Client: My target is a pyrin domain-containing protein from Percomorphaceae, possibly just one domain of it: LGASSDSTCRIMLNRLGSEDLKTFQRFLSLRTDPISVSRLEAADRTRTVDLMVQKYHAEGAKEVTEEILRKMSYNQLAAALNKS

My starting design is a 93-residue minibinder: SSKAYRKAVEKELKRAKRRTIRYEKALGSSRPDVKYLKNLMNFGIKKAYRILDEIERAEREEDSPKLAEAKRRLRRIQRAFKGIDRQFKKLLQ

Folding the sequences together gives this model.
Amino acid sequence: LGASSDSTCRIMLNRLGSEDLKTFQRFLSLRTDPISVSRLEAADRTRTVDLMVQKYHAEGAKEVTEEILRKMSYNQLAAALNKS
Amino acid sequence: SSKAYRKAVEKELKRAKRRTIRYEKALGSSRPDVKYLKNLMNFGIKKAYRILDEIERAEREEDSPKLAEAKRRLRRIQRAFKGIDRQFKKLLQ
């Protein structure tokens, strides 16, 4: 159960390029219950997932990941349309 | 011919509009994500019509660079339509 949610979070973050990881981390730092910029500054994907699981627990980390990726997808679509 | 091209794209735009209406009915038009995706689709459709006008103008002027650029912009919008469609489908599950 928790391992399934943890694995899902890792899979989703592994698909991000380095710039998208930075954007993801920025969203994490801007949440109401944030992970601080200082903890994320040099974090790779694995460290970022560990921090999320530590703070939000396994299911919470999955939910937060899905929420942030959705926001990023919407922003990317808007940017693509504006550049067109 | 350029008239056939325009008609094909306009048919695609009308289909995209109808799909968006169907998504709204299925998901509820008051949900913020549904409103946002609908607004993106409508914005893209409006831009696509403007680009079709630019394509016709570039063809009349025989401006090959402008024509190629306008078609690239239209393809980018068409890809964004597919992305918006995927986001609607995720909301449906």
């Amino acid at each position: 159960l928790g391992a399934s949610s943890d694995s899902t979070c890792r899979i989703m973050l592994n698909r991000l390029g380095s710039e998208d990881l930075k954007t993801f981390q920025r969203f994490l730092s801007l949440r109401t219950d944030p992970i601080s910029v200082s903890r994320l500054e040099a974090a790779d994907r694995t460290r970022t997932v560990d921090l999320m699981v530590q703070k939000y627990h396994a299911e919470g980390a999955k939910e937060v990941t899905e929420e942030i990726l959705r926001k990023m997808s919407y922003n990317q679509l808007a940017a693509a349309l504006n550049k067109s | 011919s350029s008239k056939a091209y325009r008609k094909a794209v306009e048919k695609e735009l009308k289909r995209a509009k109808r799909r968006t209406i169907r998504y709204e009915k299925a998901l509820g038009s008051s949900r913020p994500d549904v409103k946002y995706l609908k607004n993106l689709m409508n914005f893209g459709i409006k831009k696509a019509y403007r680009i079709l006008d630019e394509i016709e103008r570039a063809e009349r002027e025989e401006d090959s660079p402008k024509l190629a650029e306008a078609k690239r912009r239209l393809r980018r919008i068409q890809r964004a339509f597919k992305g918006i469609d995927r986001q609607f489908k995720k909301l449906l599950q």

How does it sit on the target?

Consultant: The structures and the direction of every binding change are computed predictions, with no measurement to confirm them. The binder's second and third helices lie against the target's last helix, from Arg70 to the terminal Ser84 just beyond it.

At one end, binder Asp33 forms a salt bridge with target Arg70, and joins binder Tyr36, Leu37 and Gln87 around target Tyr74. In the middle, binder Leu40, Phe43, Ile77 and Ala80 surround target Leu81, while binder Ile84 touches target Leu77. At the other end, binder Lys47 hydrogen-bonds to the target backbone at Leu81, Asn82 and Ser84, and binder Arg73 rests against that serine.

Client: Does L40S with R76V sacrifice binding strength?

Consultant: Yes, a great deal of predicted strength is sacrificed. Binder Leu40 lies against target Ala78 and Leu81, whereas binder Arg76 only grazes the target. The mutant has no reliable bound structure. Putting a small polar serine in the hydrophobic center is the likelier cause, though the mutations aren't separated. The starting design stays the parent, the best so far and the basis for the next mutant.

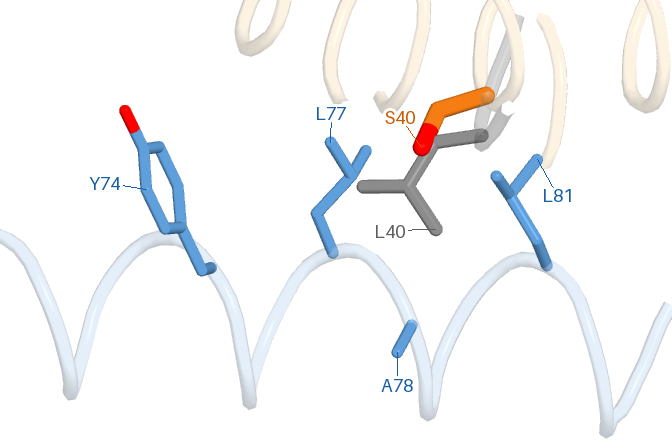
L40S near target Tyr74, Leu77, Ala78 and Leu81, with the old side chain gray, the new one orange and target residues blue. These views use one predicted model apiece and draw its polar contacts as dashes; only those that persist from model to model count as bonds in the text.

Client: What's the binding outcome of I84W with Q87F?

Consultant: A large predicted reduction. Binder position 84 trades target Leu77 for Ser73 and Tyr74, and position 87 trades target Tyr74 for Leu69 and Ser73. Binder Lys47 loses its hydrogen bond to target Asn82, and binder Arg31 approaches the similarly charged target Arg70. The two bulky rings seem to shift the whole interface.

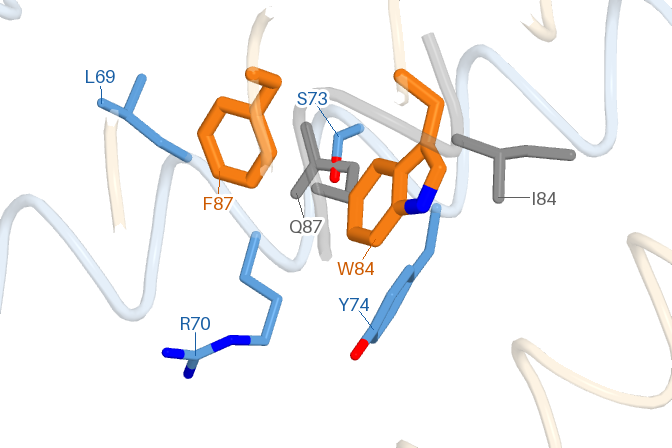
Q87F and I84W near target Leu69, Arg70, Ser73 and Tyr74, with the parent overlaid on the mutant's pose.

Client: I only have budget for mutants that improve binding. Does Y36W with R73Q qualify?

Consultant: It doesn't; predicted binding goes down sharply. Binder Trp36 still touches target Tyr74, and binder Gln73 still touches target Ser84. One side chain grows and the other loses its charge, but the contacts don't explain the drop.

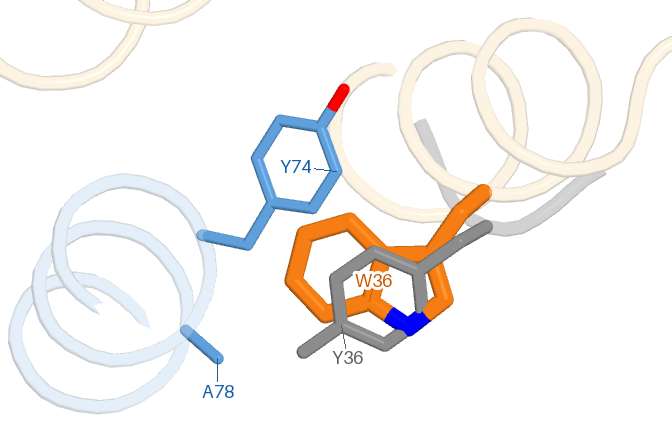
Y36W beside target Tyr74 and Ala78.

Client: True or false: compared with the parent, R73E with A80L changes binding very little.

Consultant: False; modelled binding deteriorates badly. In the parent, binder Arg73 meets target Ser84 and binder Ala80 meets target Leu81. The mutant can't be placed with confidence. Leucine may crowd the space that alanine fills, or the charge reversal may be unfavorable near the end of the target chain.

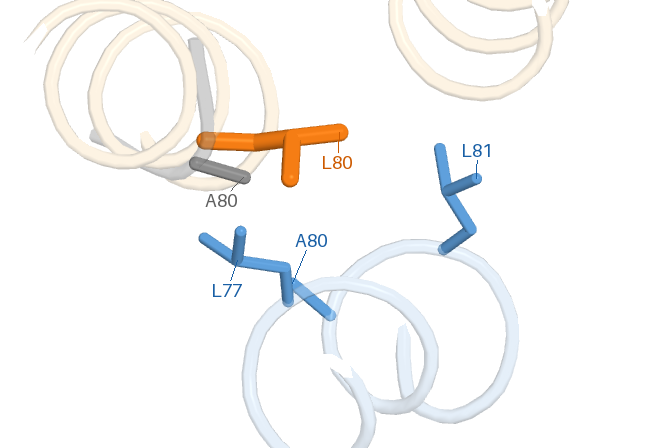
Binder mutation A80L beside target Leu77, Ala80 and Leu81.

Client: Is binding lower or higher after D33V with L40F?

Consultant: Much lower, by prediction, and the binding arrangement becomes uncertain. Valine cannot replace the salt bridge from binder Asp33 to target Arg70. Phenylalanine keeps binder position 40 hydrophobic, but its rigid ring may fit poorly against target Ala78 and Leu81.

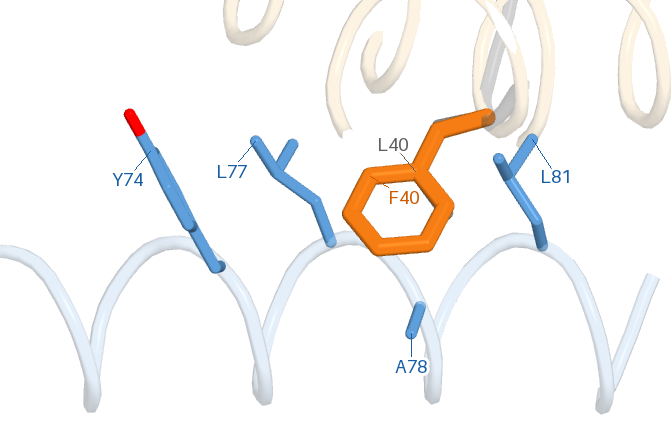
L40F overlaid on the parent's pose, with target Tyr74, Leu77, Ala78 and Leu81.

Client: Is the mutant with I77V and L91E a weaker or stronger partner for the target?

Consultant: Weaker, the prediction suggests. Shortened to valine, binder position 77 keeps target Leu81 but no longer reaches Ser84, and binder Phe43 loses target Asn82. Binder Leu91 only brushes target Tyr74, whereas Glu91 makes a salt bridge with target Arg70. That new charge pair apparently fails to offset the lost packing.

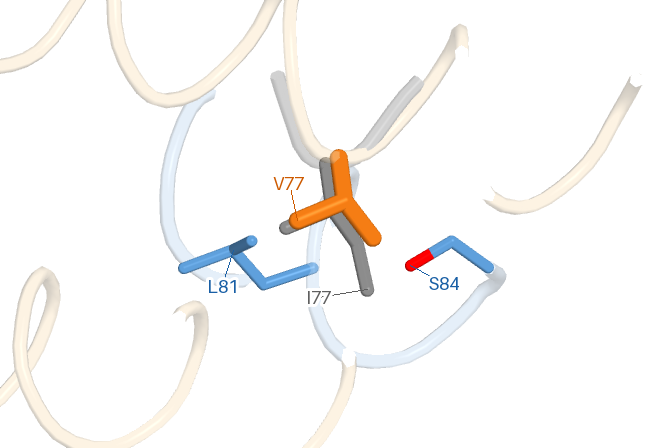
I77V beside target Leu81 and Ser84.

Client: Does Y36V with Q87E sacrifice binding strength?

Consultant: No, predicted strength improves. Both positions keep their contact with target Tyr74, so binder position 36 can reach it without a ring. Binder Glu87 also gains a hydrogen bond to target Ser73. A carboxylate is a good acceptor for a serine hydroxyl, which may explain the gain, though valine could contribute too. This mutant becomes the parent.

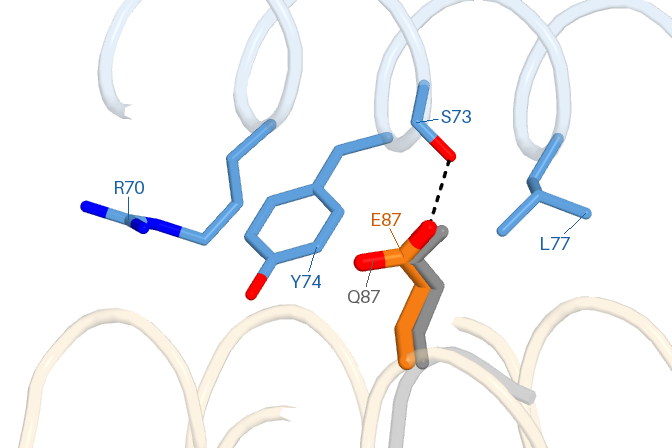
Q87E among target Arg70, Ser73, Tyr74 and Leu77.

Client: What happens to binding with I77L and I84E?

Consultant: A steep reduction is predicted, with no trustworthy pose. Binder Ile84 lies against target Leu77, where a glutamate would probably pay a price for shedding water beside a nonpolar surface. Binder Ile77 touches target Leu81 and Ser84, and leucine's different branching may disturb that fit.

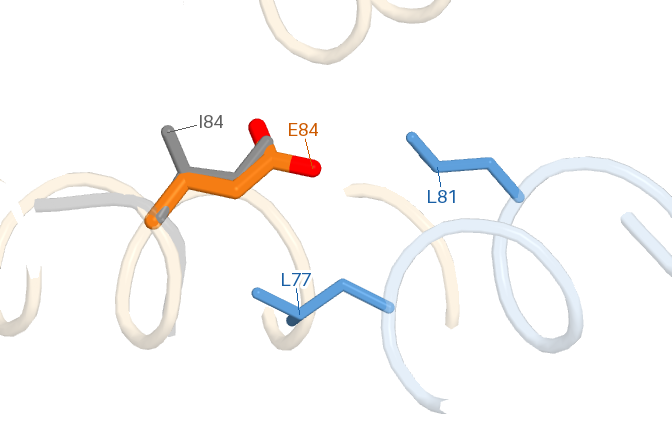
I84E overlaid on the parent's pose, with target Leu77 and Leu81.

Client: On my budget for improvements only, does L37F with A80V qualify?

Consultant: It qualifies; computed binding goes up. Binder Phe37 keeps leucine's contact with target Tyr74 and also reaches Arg70. Binder Val80 touches target Leu77, Ala80 and Leu81, where alanine meets only Leu81. Binder Leu40 additionally picks up target Tyr74 and Leu77.

A few contacts go, including that of binder Ile84 with target Leu77, but the modestly larger hydrophobic side chains seem to fill the interface better. Neither can be credited alone. Both are carried into the new parent, alongside Y36V and Q87E.

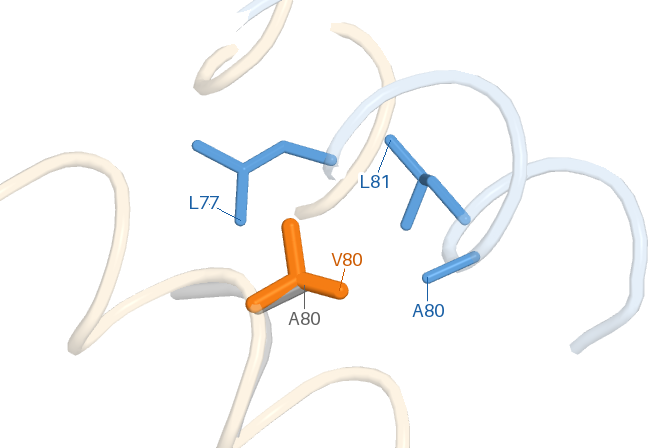
Binder mutation A80V beside target Leu77, Ala80 and Leu81.

Client: True or false: E87R with L91W changes the parent's binding very little.

Consultant: False; binding is predicted to deteriorate greatly. Binder Arg87 loses glutamate's hydrogen bond and only skims target Ser73 and Arg70. Binder Trp91 touches target Arg70, as Leu91 does in this parent, but binder Phe37 loses that contact. The missing hydrogen bond and a positive charge near the target's arginine are plausible causes.

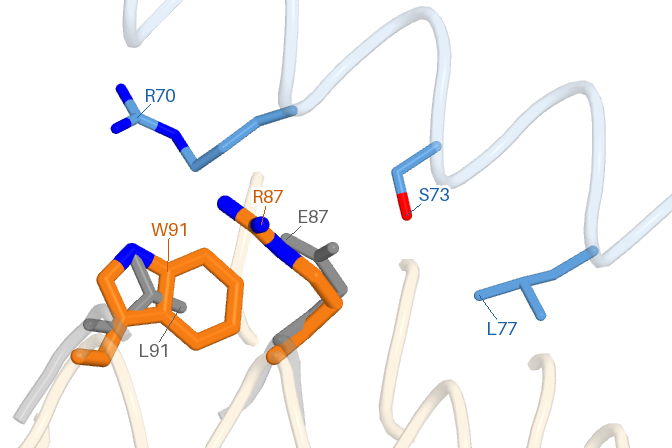
E87R and L91W near target Arg70, Ser73 and Leu77.

Client: After R76I with E87H, is binding lower or higher?

Consultant: Far lower, as modelled. Binder Ile76 keeps arginine's contact with target Ser84 and adds target Ala80. However, binder His87 rests on target Arg70 instead of bonding to Ser73, and that arginine loses its salt bridge to binder Asp33 and its contact with binder Phe37. Disrupting this network probably outweighs the added packing.

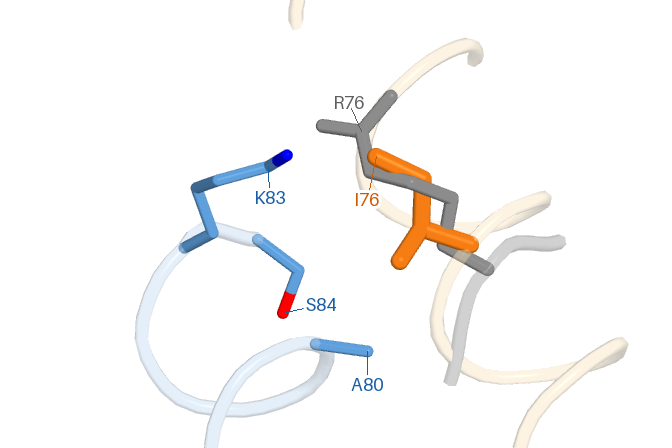
R76I beside target Ala80, Lys83 and Ser84.

Client: Does R76M with V80L make a weaker or stronger partner?

Consultant: Much weaker, it appears from the prediction, and no convincing complex emerges. In the parent, binder Arg76 touches target Ser84, and binder Val80 nestles among target Leu77, Ala80 and Leu81. Leucine at binder position 80 again accompanies a large loss, suggesting a size limit, although each time another mutation comes with it.

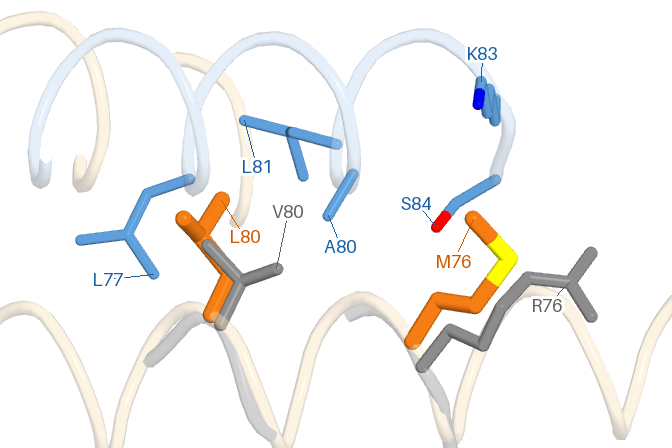
V80L and R76M overlaid on the parent's pose, with target Leu77, Ala80, Leu81, Lys83 and Ser84.

Client: Is binding strength sacrificed by K47Y with I77L?

Consultant: Yes, predicted strength falls heavily, and the mutant's placement is unreliable. Binder Lys47 has a flexible chain and an ammonium tip suited to the backbone carbonyls of target Leu81, Asn82 and Ser84. Tyrosine's single hydroxyl is unlikely to replace that. Leucine at binder position 77 may again fit target Leu81 less well than isoleucine.

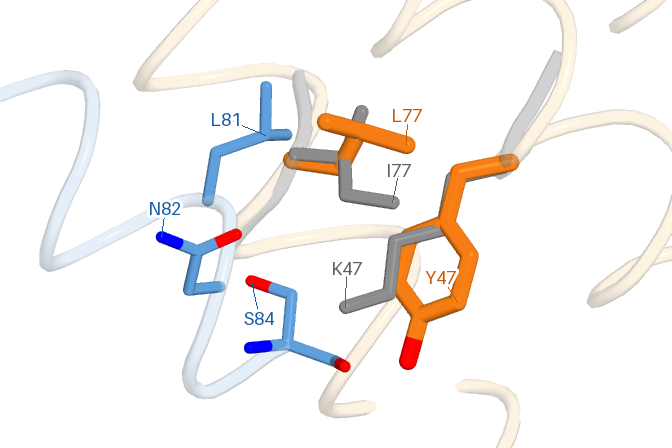
K47Y and I77L overlaid on the parent's pose, with target Leu81, Asn82 and Ser84.

Client: What's the binding outcome of F37M with K47E?

Consultant: A major computed reduction, without a dependable structure to inspect. Unlike binder Lys47, a charged glutamate cannot donate hydrogen bonds to those target carbonyls and would probably repel them. Methionine also removes the ring that binder Phe37 lays against target Arg70 and Tyr74.

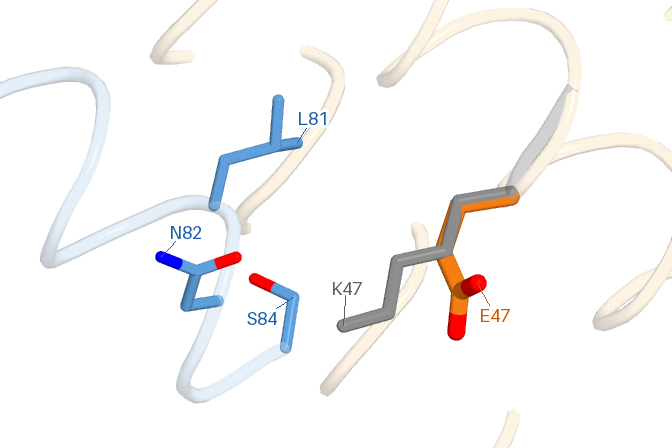
K47E overlaid on the parent's pose, with target Leu81, Asn82 and Ser84.

Client: Does D33R with F37M qualify for my budget?

Consultant: It doesn't; expected binding goes down a long way. Binder Arg33 still touches target Arg70, but like charges now face each other where the parent has a salt bridge. Binder Met37 keeps target Tyr74 and loses Arg70, which also parts from binder Leu91. Repulsion and poorer packing may both contribute.

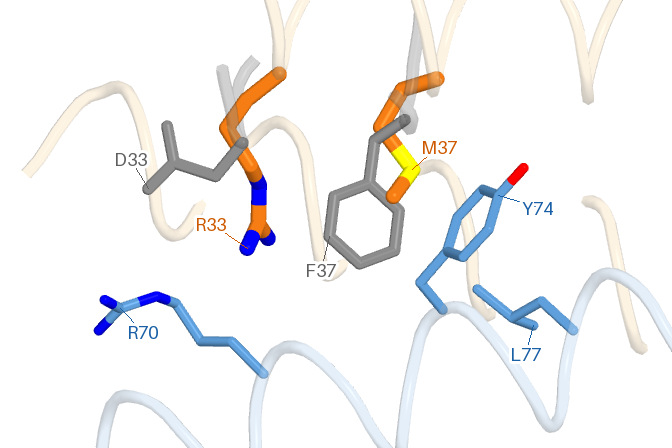
F37M and D33R near target Arg70, Tyr74 and Leu77.

Client: True or false: F43L with G83Y leaves binding close to the parent's.

Consultant: False; predicted binding deteriorates severely. Binder Leu43 keeps phenylalanine's contact with target Leu81, and binder Tyr83 lies against target Leu77, which glycine hardly reaches. Yet target Arg70 loses its salt bridge to binder Asp33 and its contact with binder Phe37, while binder Leu40 loses target Tyr74. The mutations may tilt the binder enough to loosen that end.

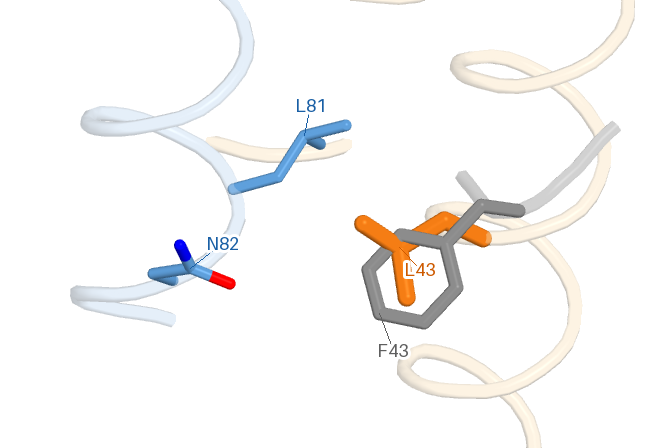
F43L beside target Leu81 and Asn82.

Client: Which design comes out best overall?

Consultant: The parent carrying Y36V, L37F, A80V and Q87E. It is predicted to bind better than the start, and its interface is modelled with confidence. Its sequence is: SSKAYRKAVEKELKRAKRRTIRYEKALGSSRPDVKVFKNLMNFGIKKAYRILDEIERAEREEDSPKLAEAKRRLRRIQRVFKGIDREFKKLLQ

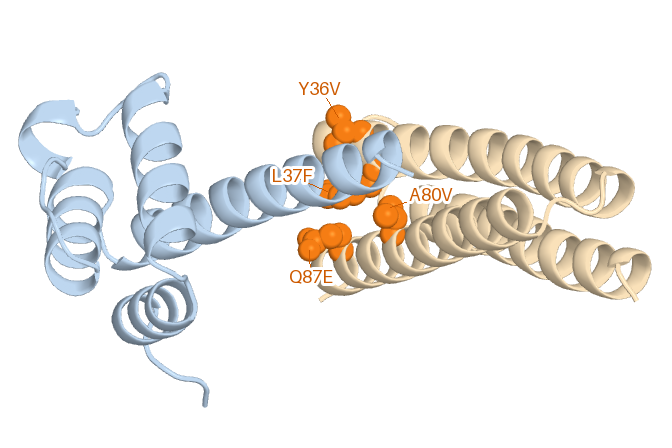
The whole final complex, with the target pale blue, the binder pale orange and side chains that differ from the start as orange spheres.

Client: So what does this target want from a binder?

Consultant: Because the mutations come in pairs, preferences at single positions are inferences. The predictions favor a closely fitted hydrophobic center over target Tyr74, Leu77 and Leu81, supplied by binder Val36, Phe37, Leu40, Phe43, Ile77 and Val80. Size and shape seem to matter: valine fares better than leucine at binder position 80, and isoleucine better than valine or leucine at 77.

They also favor polar anchors at both ends. Acidic binder Asp33 and Glu87 engage target Arg70 and Ser73 respectively, while binder Lys47 donates hydrogen bonds to the target's terminal backbone. Binder Arg73 and Arg76 flank target Ser84, and binder Leu91 rests on target Arg70.

The predictions argue against positive charge near target Arg70, polar side chains in the hydrophobic center, replacing binder Lys47, and large rings at binder positions 83, 84 and 87. An added contact seems to be worth little if the existing anchors or packing give way.